Side-chain substitutions in a minibinder against RaiA

The target is the bacterial ribosome-associated translation inhibitor RaiA.

Target sequence: MRLISFQGTNMDLTDAIRAYVNEKLEAIDKLTQDFGTAAELRIEVGKTTNHHAKGPHFRAEMQLSVPGEVLRAVEEAEDLYESIDKVKDQLRRQLKNYKERLIERSQHVVRPDKE

Starting binder sequence: SAELFDRALGWMERSAEGVGAPEAEDARLQAEYQQLLQEVTQAVRREGSPALEELQFQLTIAQMIHKRKRRALAQ

The predicted pose of the binder on its target:
């Protein structure tokens, strides 16, 4: 898979944050091996602007472009690394579902044209 | 570009027929897949035609099915 962008919003991307994200992406990368660089990932992490509520303070988003579809996950948590874990797990679930949907569809689709 | 379509369609047919092929033959099929996928992906980036996007889509599906069927035979 190809990482297109990794952006921070209202925060800096430290080496520790980059290393953590790279580690979490291994599971996604394994699931996209058959797509090569046709699988394209965009990542955004950031602080939310709502500092006065007891709600989440960090947001992580991943968009994965795969053949025919764009998979998008968004998660919030009070801890940045927790938001990254949650968004990665959500994207991994969507990607597994996408691959199963493709295989299921192809079993009912007309075969490629033969010449 | 017509040659790229022909090569990719030919690969998809061979992948469906060659599920039971020996490992050495499958390794060549996989190396050819990687080359075709790279060429089709680059063509999609340069031209972006719906036909090339559909070819890329169908090529990746054929690969996933081929690998799944081979895995089932090995069990």
């Amino acid at each position: 898979m190809r990482l297109i962008s990794f952006q921070g919003t209202n925060m800096d991307l430290t080496d520790a944050i980059r290393a953590y994200v790279n580690e979490k992406l291994e599971a996604i990368d394994k699931l996209t091996q058959d797509f090569g660089t046709a699988a394209e990932l965009r990542i955004e992490v950031g602080k939310t602007t709502n500092h006065h509520a007891k709600g989440p303070h960090f947001r992580a988003e991943m968009q994965l472009s795969v053949p025919g579809e764009v998979l998008r996950a968004v998660e919030e948590a009070e801890d940045l690394y927790e938001s990254i874990d949650k968004v990665k797990d959500q994207l991994r679930r969507q990607l597994k579902n996408y691959k199963e949907r493709l295989i299921e569809r192809s079993q009912h689709v007309v075969r490629p044209d033969k010449e | 570009s017509a040659e790229l379509f022909d090569r990719a369609l030919g690969w998809m047919e061979r992948s469906a027929e060659g599920v039971g092929a020996p490992e050495a033959e499958d390794a060549r099929l996989q190396a050819e897949y990687q080359q075709l996928l790279q060429e089709v992906t680059q063509a999609v980036r340069r031209e972006g035609s719906p036909a090339l996007e559909e070819l890329q889509f169908q090529l990746t599906i054929a690969q996933m099915i081929h690998k799944r069927k081979r895995r089932a035979l090995a069990q």

Every structure and every change in binding described here is a computed prediction rather than a measurement.

The modeled complex suggests that p.Ile65Ser leaves binding about where it is in the starting design. Ile65, on the binder's third helix, only grazes target Ser106, and serine makes similarly faint contact with target Ile103. The larger hydrophobic side chain appears to contribute little here. The starting design is kept.

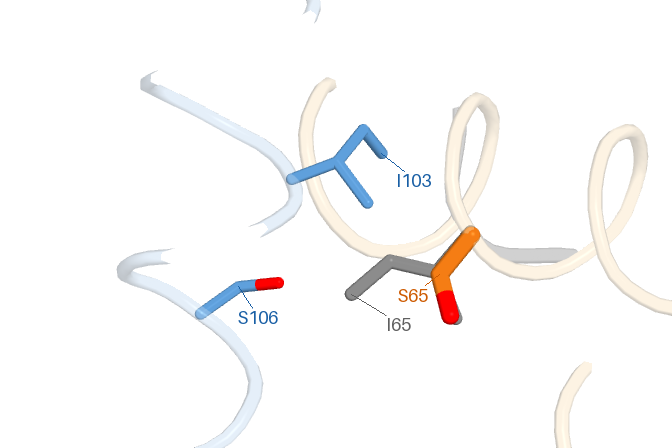
Binder p.Ile65Ser with target Ile103 and Ser106, showing the old side chain in gray, the new one in orange and target residues in blue. The close-ups each come from a single predicted structure, whose polar contacts are dashed; the discussion ignores those that don't recur across predictions.

The p.Phe57Ile substitution greatly enhances predicted affinity. On the third helix, phenylalanine rests against target Pro67, Leu102 and Arg105, whereas isoleucine keeps Pro67 and Arg105 and gives up Leu102. No new contact explains the gain, though a compact, branched side chain may fit this spot between a target loop and helix more easily than a ring. This variant becomes the best design so far.

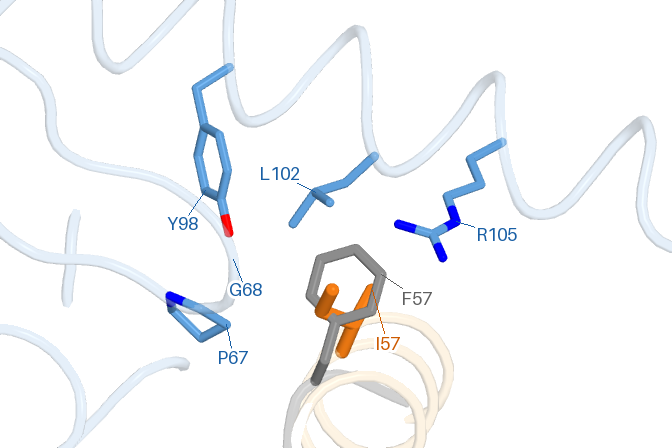
Binder p.Phe57Ile with target Pro67, Leu102 and Arg105.

Against the target, the p.Tyr33Lys + p.Arg45Ile form is predicted to perform far worse than the best design so far. Both positions lie on the second helix. Binder Tyr33 hydrogen-bonds to the backbone of target Asp34, while lysine merely brushes target Gln33 and Asp34. Binder Arg45 hydrogen-bonds to the backbone of target Thr37 and forms a salt bridge with target Glu40, while isoleucine finds no lasting partner. Either substitution could account for the loss, and neither is kept.

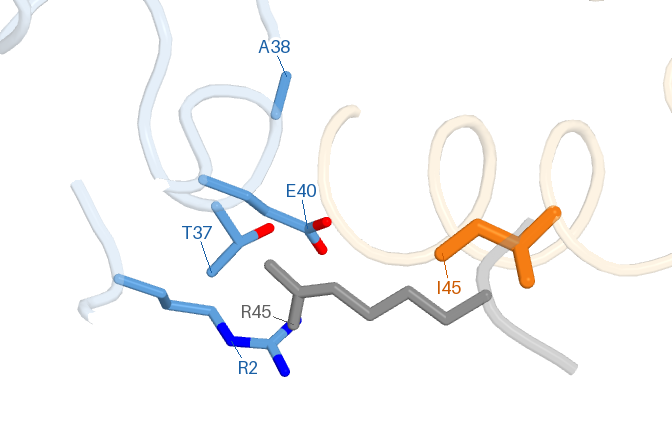
Binder p.Arg45Ile with target Arg2, Thr37, Ala38 and Glu40.

For p.Tyr33His, computed binding is lower. Histidine hardly reaches target Asp34, and the backbone hydrogen bond disappears. As in the preceding variant, binder Gln63 also loses its hydrogen bond to target Asp34, and binder Met64 its packing against target Phe35. Tyrosine, which is retained, probably holds its hydroxyl at the distance needed to steady this region.

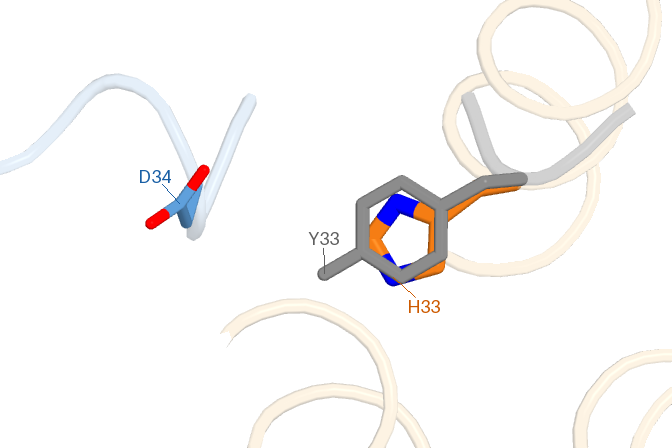
Binder p.Tyr33His with target Asp34.

If the binder takes on p.Leu37Phe, its engagement with the target is expected to be impaired. Leu37, on the second helix, lies against target Phe35. Phenylalanine keeps that contact and adds target Ala38, but binder Met64 loses touch with Phe35. The ring may disturb the packing shared by the two binder helices, so reaching more of the target need not help. Leucine stays.

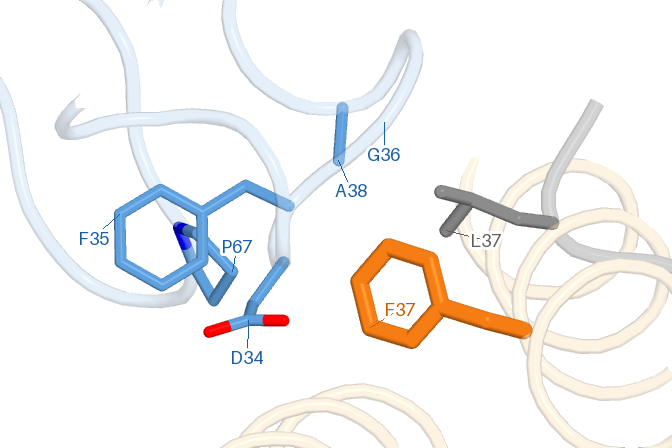
Binder p.Leu37Phe with target Phe35, Gly36 and Ala38.

Incorporating p.Gln38His + p.Ile65Asp is not predicted to alter affinity appreciably. On the second helix, histidine gains a hydrogen bond to target Thr37 where glutamine has no stable contact. On the third, aspartate gives up isoleucine's light touch on target Ile103. The effects may both be small or may cancel, and the pair is not carried forward.

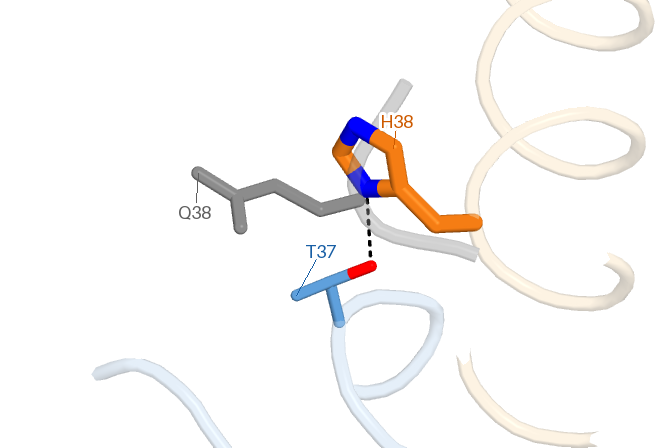
Binder p.Gln38His with target Thr37.

The modeled complex suggests that p.Lys67Arg, versus the best design so far, makes little difference to binding. From the third helix, either side chain forms a salt bridge with target Asp34. The shape of the positively charged group seems unimportant here, and lysine remains.

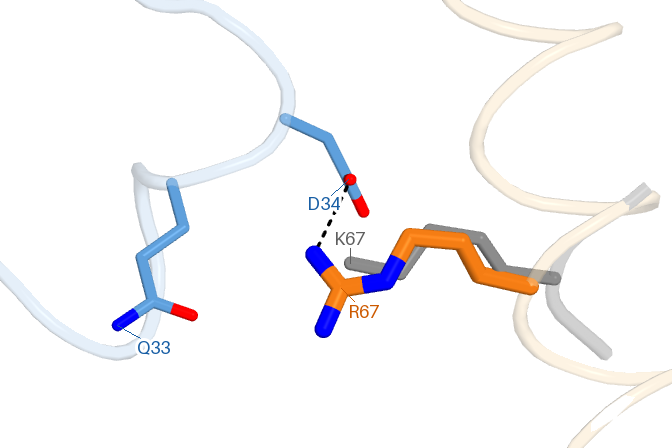
Binder p.Lys67Arg with target Gln33 and Asp34.

The p.Ile57Arg substitution sharply reduces predicted affinity. Isoleucine packs against target Pro67 and Arg105. Arginine lies along Pro67 and Leu102 but brings its positive charge close to that of Arg105. Repulsion, together with the cost of placing a charge against nonpolar residues, plausibly explains the loss. Isoleucine is retained.

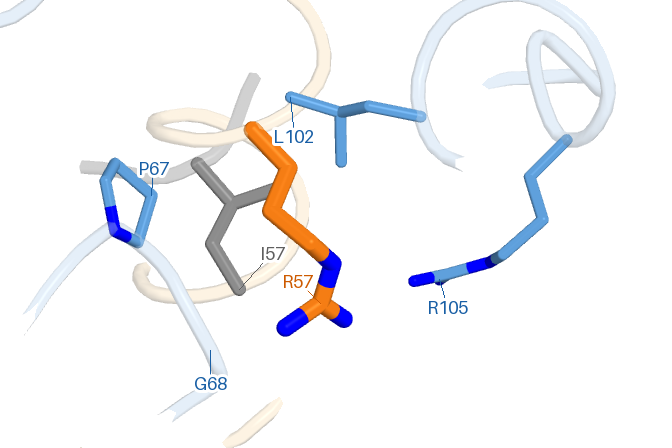
Binder p.Ile57Arg with target Pro67, Leu102 and Arg105.

Against the target, the p.Arg45Phe + p.Ile57Leu form is predicted to perform worse than the best design so far. Phenylalanine forfeits arginine's bonds to target Thr37 and Glu40 and makes no consistent contact of its own. Leucine keeps target Pro67 but leans on Leu102 instead of Arg105. Branching may matter at binder position 57, but its effect cannot be separated from the change at 45. The pair is set aside.

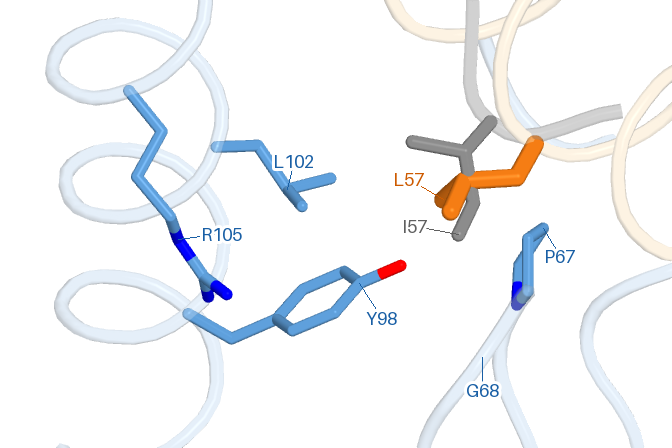
Binder p.Ile57Leu with target Pro67, Leu102 and Arg105.

For p.Glu54Pro + p.Gln56Asn, computed binding is much lower. Proline removes the salt bridge between binder Glu54 and target Arg105, while asparagine preserves glutamine's packing against target Pro67. The binder also shifts on the target: its Arg45 trades the backbone of target Thr37 for that of Ala38, and its Gln63 loses the hydrogen bond to target Asp34. Proline lacks a backbone amide hydrogen and might distort the third helix, where both substitutions sit, but its role is not isolated. Neither is kept.

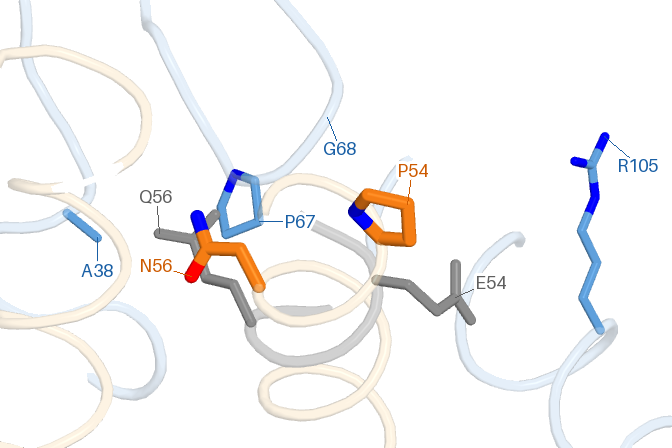
Binder p.Glu54Pro + p.Gln56Asn with target Ala38, Pro67, Gly68 and Arg105.

If the binder takes on p.Gln35Arg, its engagement with the target is expected to be preserved. Neither glutamine nor arginine makes a persistent contact from this second-helix position, which probably explains why the added charge matters so little. The best design so far is unchanged.

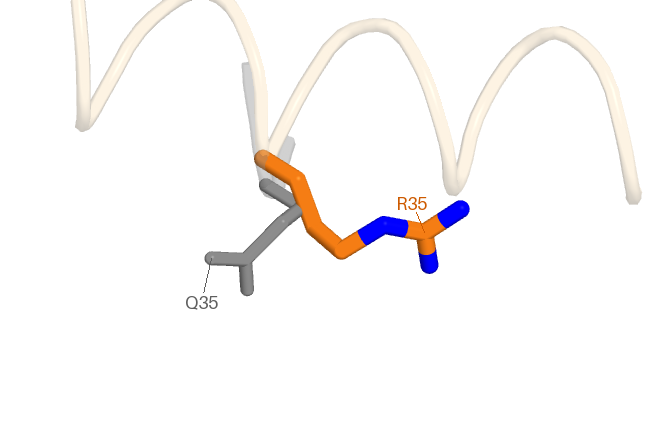
Binder p.Gln35Arg, with no target residue near enough to be drawn.

Incorporating p.Gln58Glu is predicted to leave affinity much the same. Glutamine, on the third helix, skims target Arg105 and Val109. Glutamate forms no stable contact, despite carrying the opposite charge to Arg105, and binder Ile57 stops packing against that arginine. A nearby complementary charge thus does not guarantee a salt bridge. Glutamine stays.

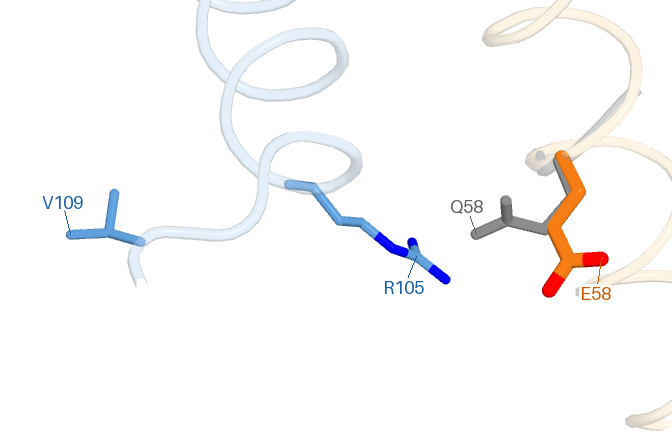
Binder p.Gln58Glu with target Arg105 and Val109.

The modeled complex suggests that p.Ile61Thr tightens binding relative to the best design so far. Isoleucine, on the third helix, contacts target Leu102 and Ser106. Threonine keeps only Leu102, while binder Ile57 gains packing against target Gly68. The smaller branched side chain may let the helix settle more comfortably against the target loop. Thr61 is carried forward alongside Ile57.

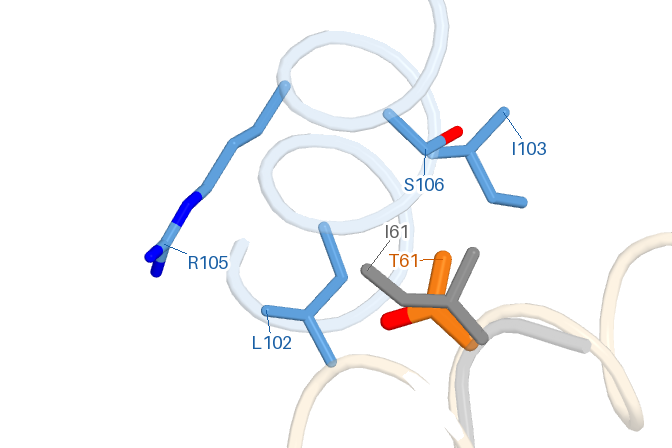
Binder p.Ile61Thr with target Leu102, Ile103, Arg105 and Ser106.

The paired p.Gln56Glu + p.Thr61Trp substitutions greatly reduce predicted affinity. Beforehand, binder Gln56 rests on target Pro67 and binder Thr61 on target Leu102. Afterward, the binder cannot be placed reliably, so there are no new contacts to interpret. Crowding by tryptophan would fit the preference for threonine over isoleucine, but a new charge beside Pro67 could also contribute. Both are dropped.

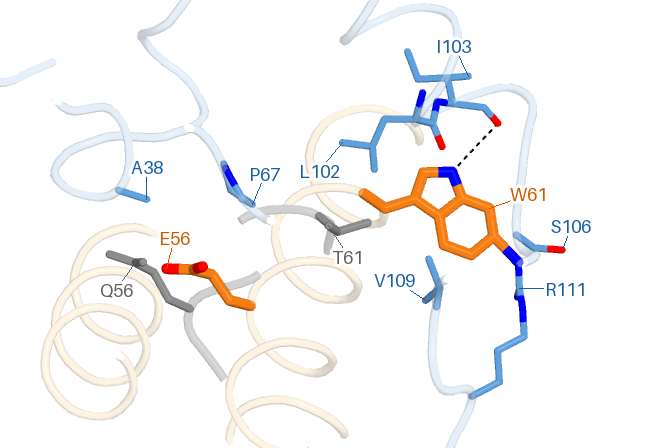
Binder p.Gln56Glu + p.Thr61Trp with target Pro67, Leu102, Ile103 and Ser106.

Against the target, the p.Arg45Glu + p.Ile57Glu form is predicted to perform far worse than the best design so far. Binder Glu45 forms a salt bridge with target Arg2, but loses the bond to Thr37 and faces the like charge of Glu40. Binder Glu57 pairs with target Arg105 and touches Leu102, but leaves Pro67 and Gly68, and binder Thr61 loses its contact with Leu102. The new salt bridges apparently cannot repay these combined costs, and the pair is not kept.

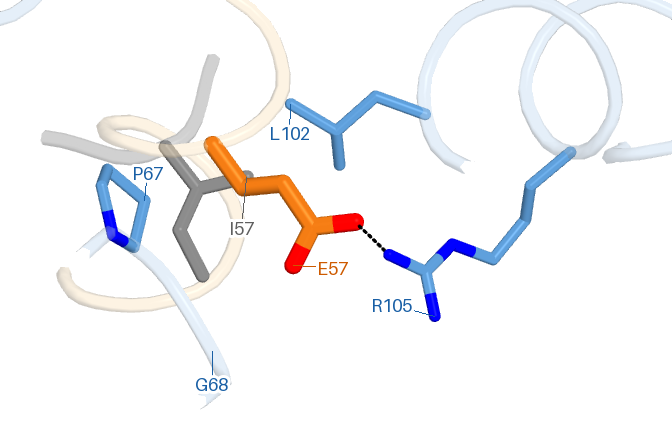
Binder p.Ile57Glu with target Pro67, Gly68, Leu102 and Arg105.

For p.Leu37Lys, computed binding is much lower. Lysine keeps leucine's contact with target Phe35, adds target Gly36 and hydrogen-bonds to the backbone of target Gln33, while binder Met64 gains target Ile103. These contacts do not explain the decline. One possibility is the cost of stripping water from a charged side chain in a site better fitted to leucine, which is retained.

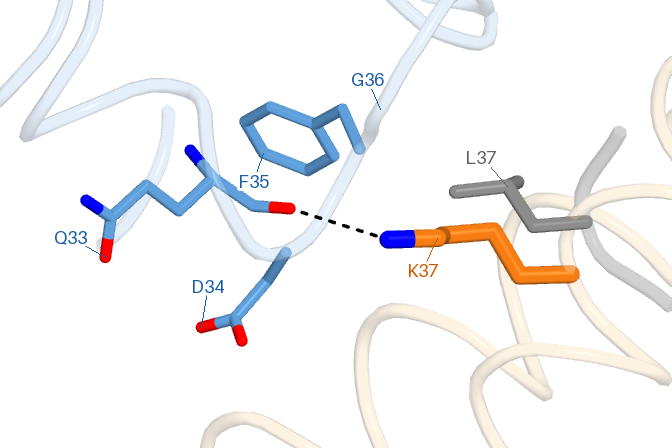
Binder p.Leu37Lys with target Gln33, Phe35 and Gly36.

If the binder takes on p.Glu53Leu + p.Thr60Ile, its engagement with the target is expected to be enhanced. Both sit on the third helix. Glu53 has no regular partner, whereas leucine packs against target Pro67 and Gly68. Isoleucine, like threonine, meets target Phe35, but offers it a wholly nonpolar side chain. Better hydrophobic coverage seems to outweigh the contacts lost between binder Ile57 and target Gly68 and between binder Met64 and target Phe35. Neither substitution can be credited alone, and both are carried forward.

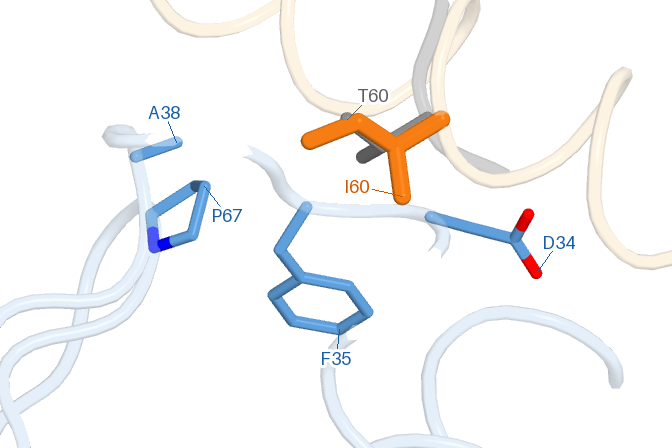
Binder p.Thr60Ile with target Asp34, Phe35, Ala38 and Pro67.

Incorporating p.Arg45Met is predicted to have little effect on affinity. Methionine only brushes target Thr37 and Glu40, giving up arginine's hydrogen bond and salt bridge, but it also removes a positive charge near target Arg2. Lost attraction and relieved repulsion may roughly balance. This cautions against blaming the earlier paired losses simply on the absence of binder Arg45. Arginine stays in place.

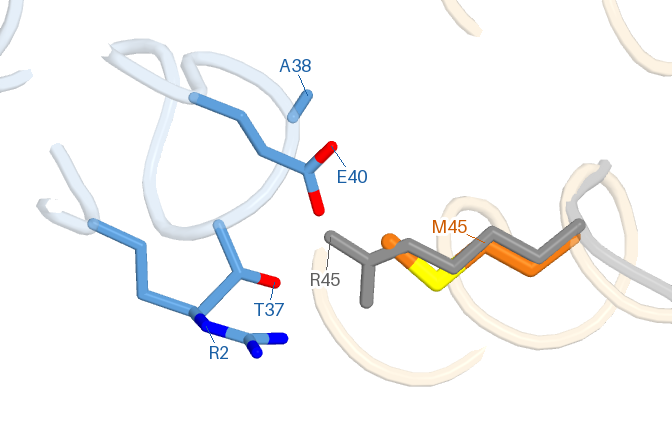
Binder p.Arg45Met with target Arg2, Thr37, Ala38 and Glu40.

The best design overall carries p.Glu53Leu + p.Phe57Ile + p.Thr60Ile + p.Ile61Thr. It is predicted to bind far better than the starting design, and its interface is modeled with confidence.

Final binder sequence: SAELFDRALGWMERSAEGVGAPEAEDARLQAEYQQLLQEVTQAVRREGSPALLELQIQLITAQMIHKRKRRALAQ

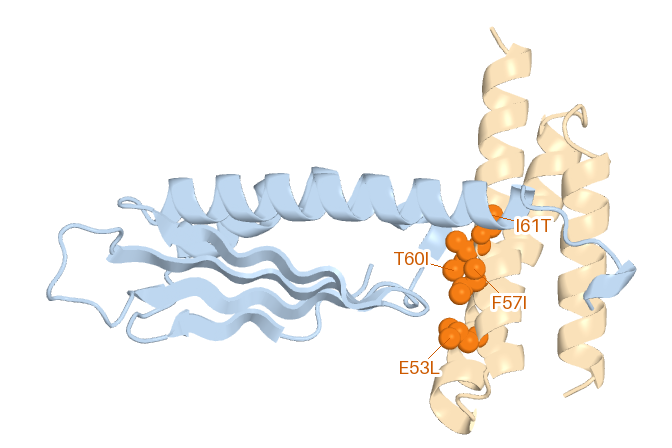
The whole final complex, with RaiA in pale blue, the binder in pale orange and the side chains that differ from the start as orange spheres.

The predictions favor a binder that covers two nonpolar patches of RaiA with moderately sized aliphatic side chains. Around target Pro67 and Gly68, they favor isoleucine at binder position 57, flanked by Leu53 and Gln56. At target Phe35, they favor binder Leu37 beside Ile60, although the benefit of Leu53 and Ile60 is seen only as a pair. Against target Leu102, the small threonine is preferred to isoleucine at binder position 61.

Polar contacts center on target Asp34, where the predictions favor tyrosine over histidine at binder position 33 and accept lysine or arginine at 67. Binder Gln63 also bonds to Asp34, Thr41 packs against target Ala38, Met64 lies against target Lys99, Leu102 and Ile103, and Arg68 pairs with target Glu100, but no variant tests these positions. Binder positions 35, 38, 58 and 65 tolerate the substitutions tried, and 45 accepts methionine as well as arginine.

The predictions disfavor phenylalanine or a positive charge at binder positions 37 and 57, even where new contacts appear. Evidence from paired substitutions alone also counsels against proline at 54, tryptophan at 61 and glutamate at 45 and 57. On this surface, the fit of a side chain appears to matter more than how much of the target it reaches.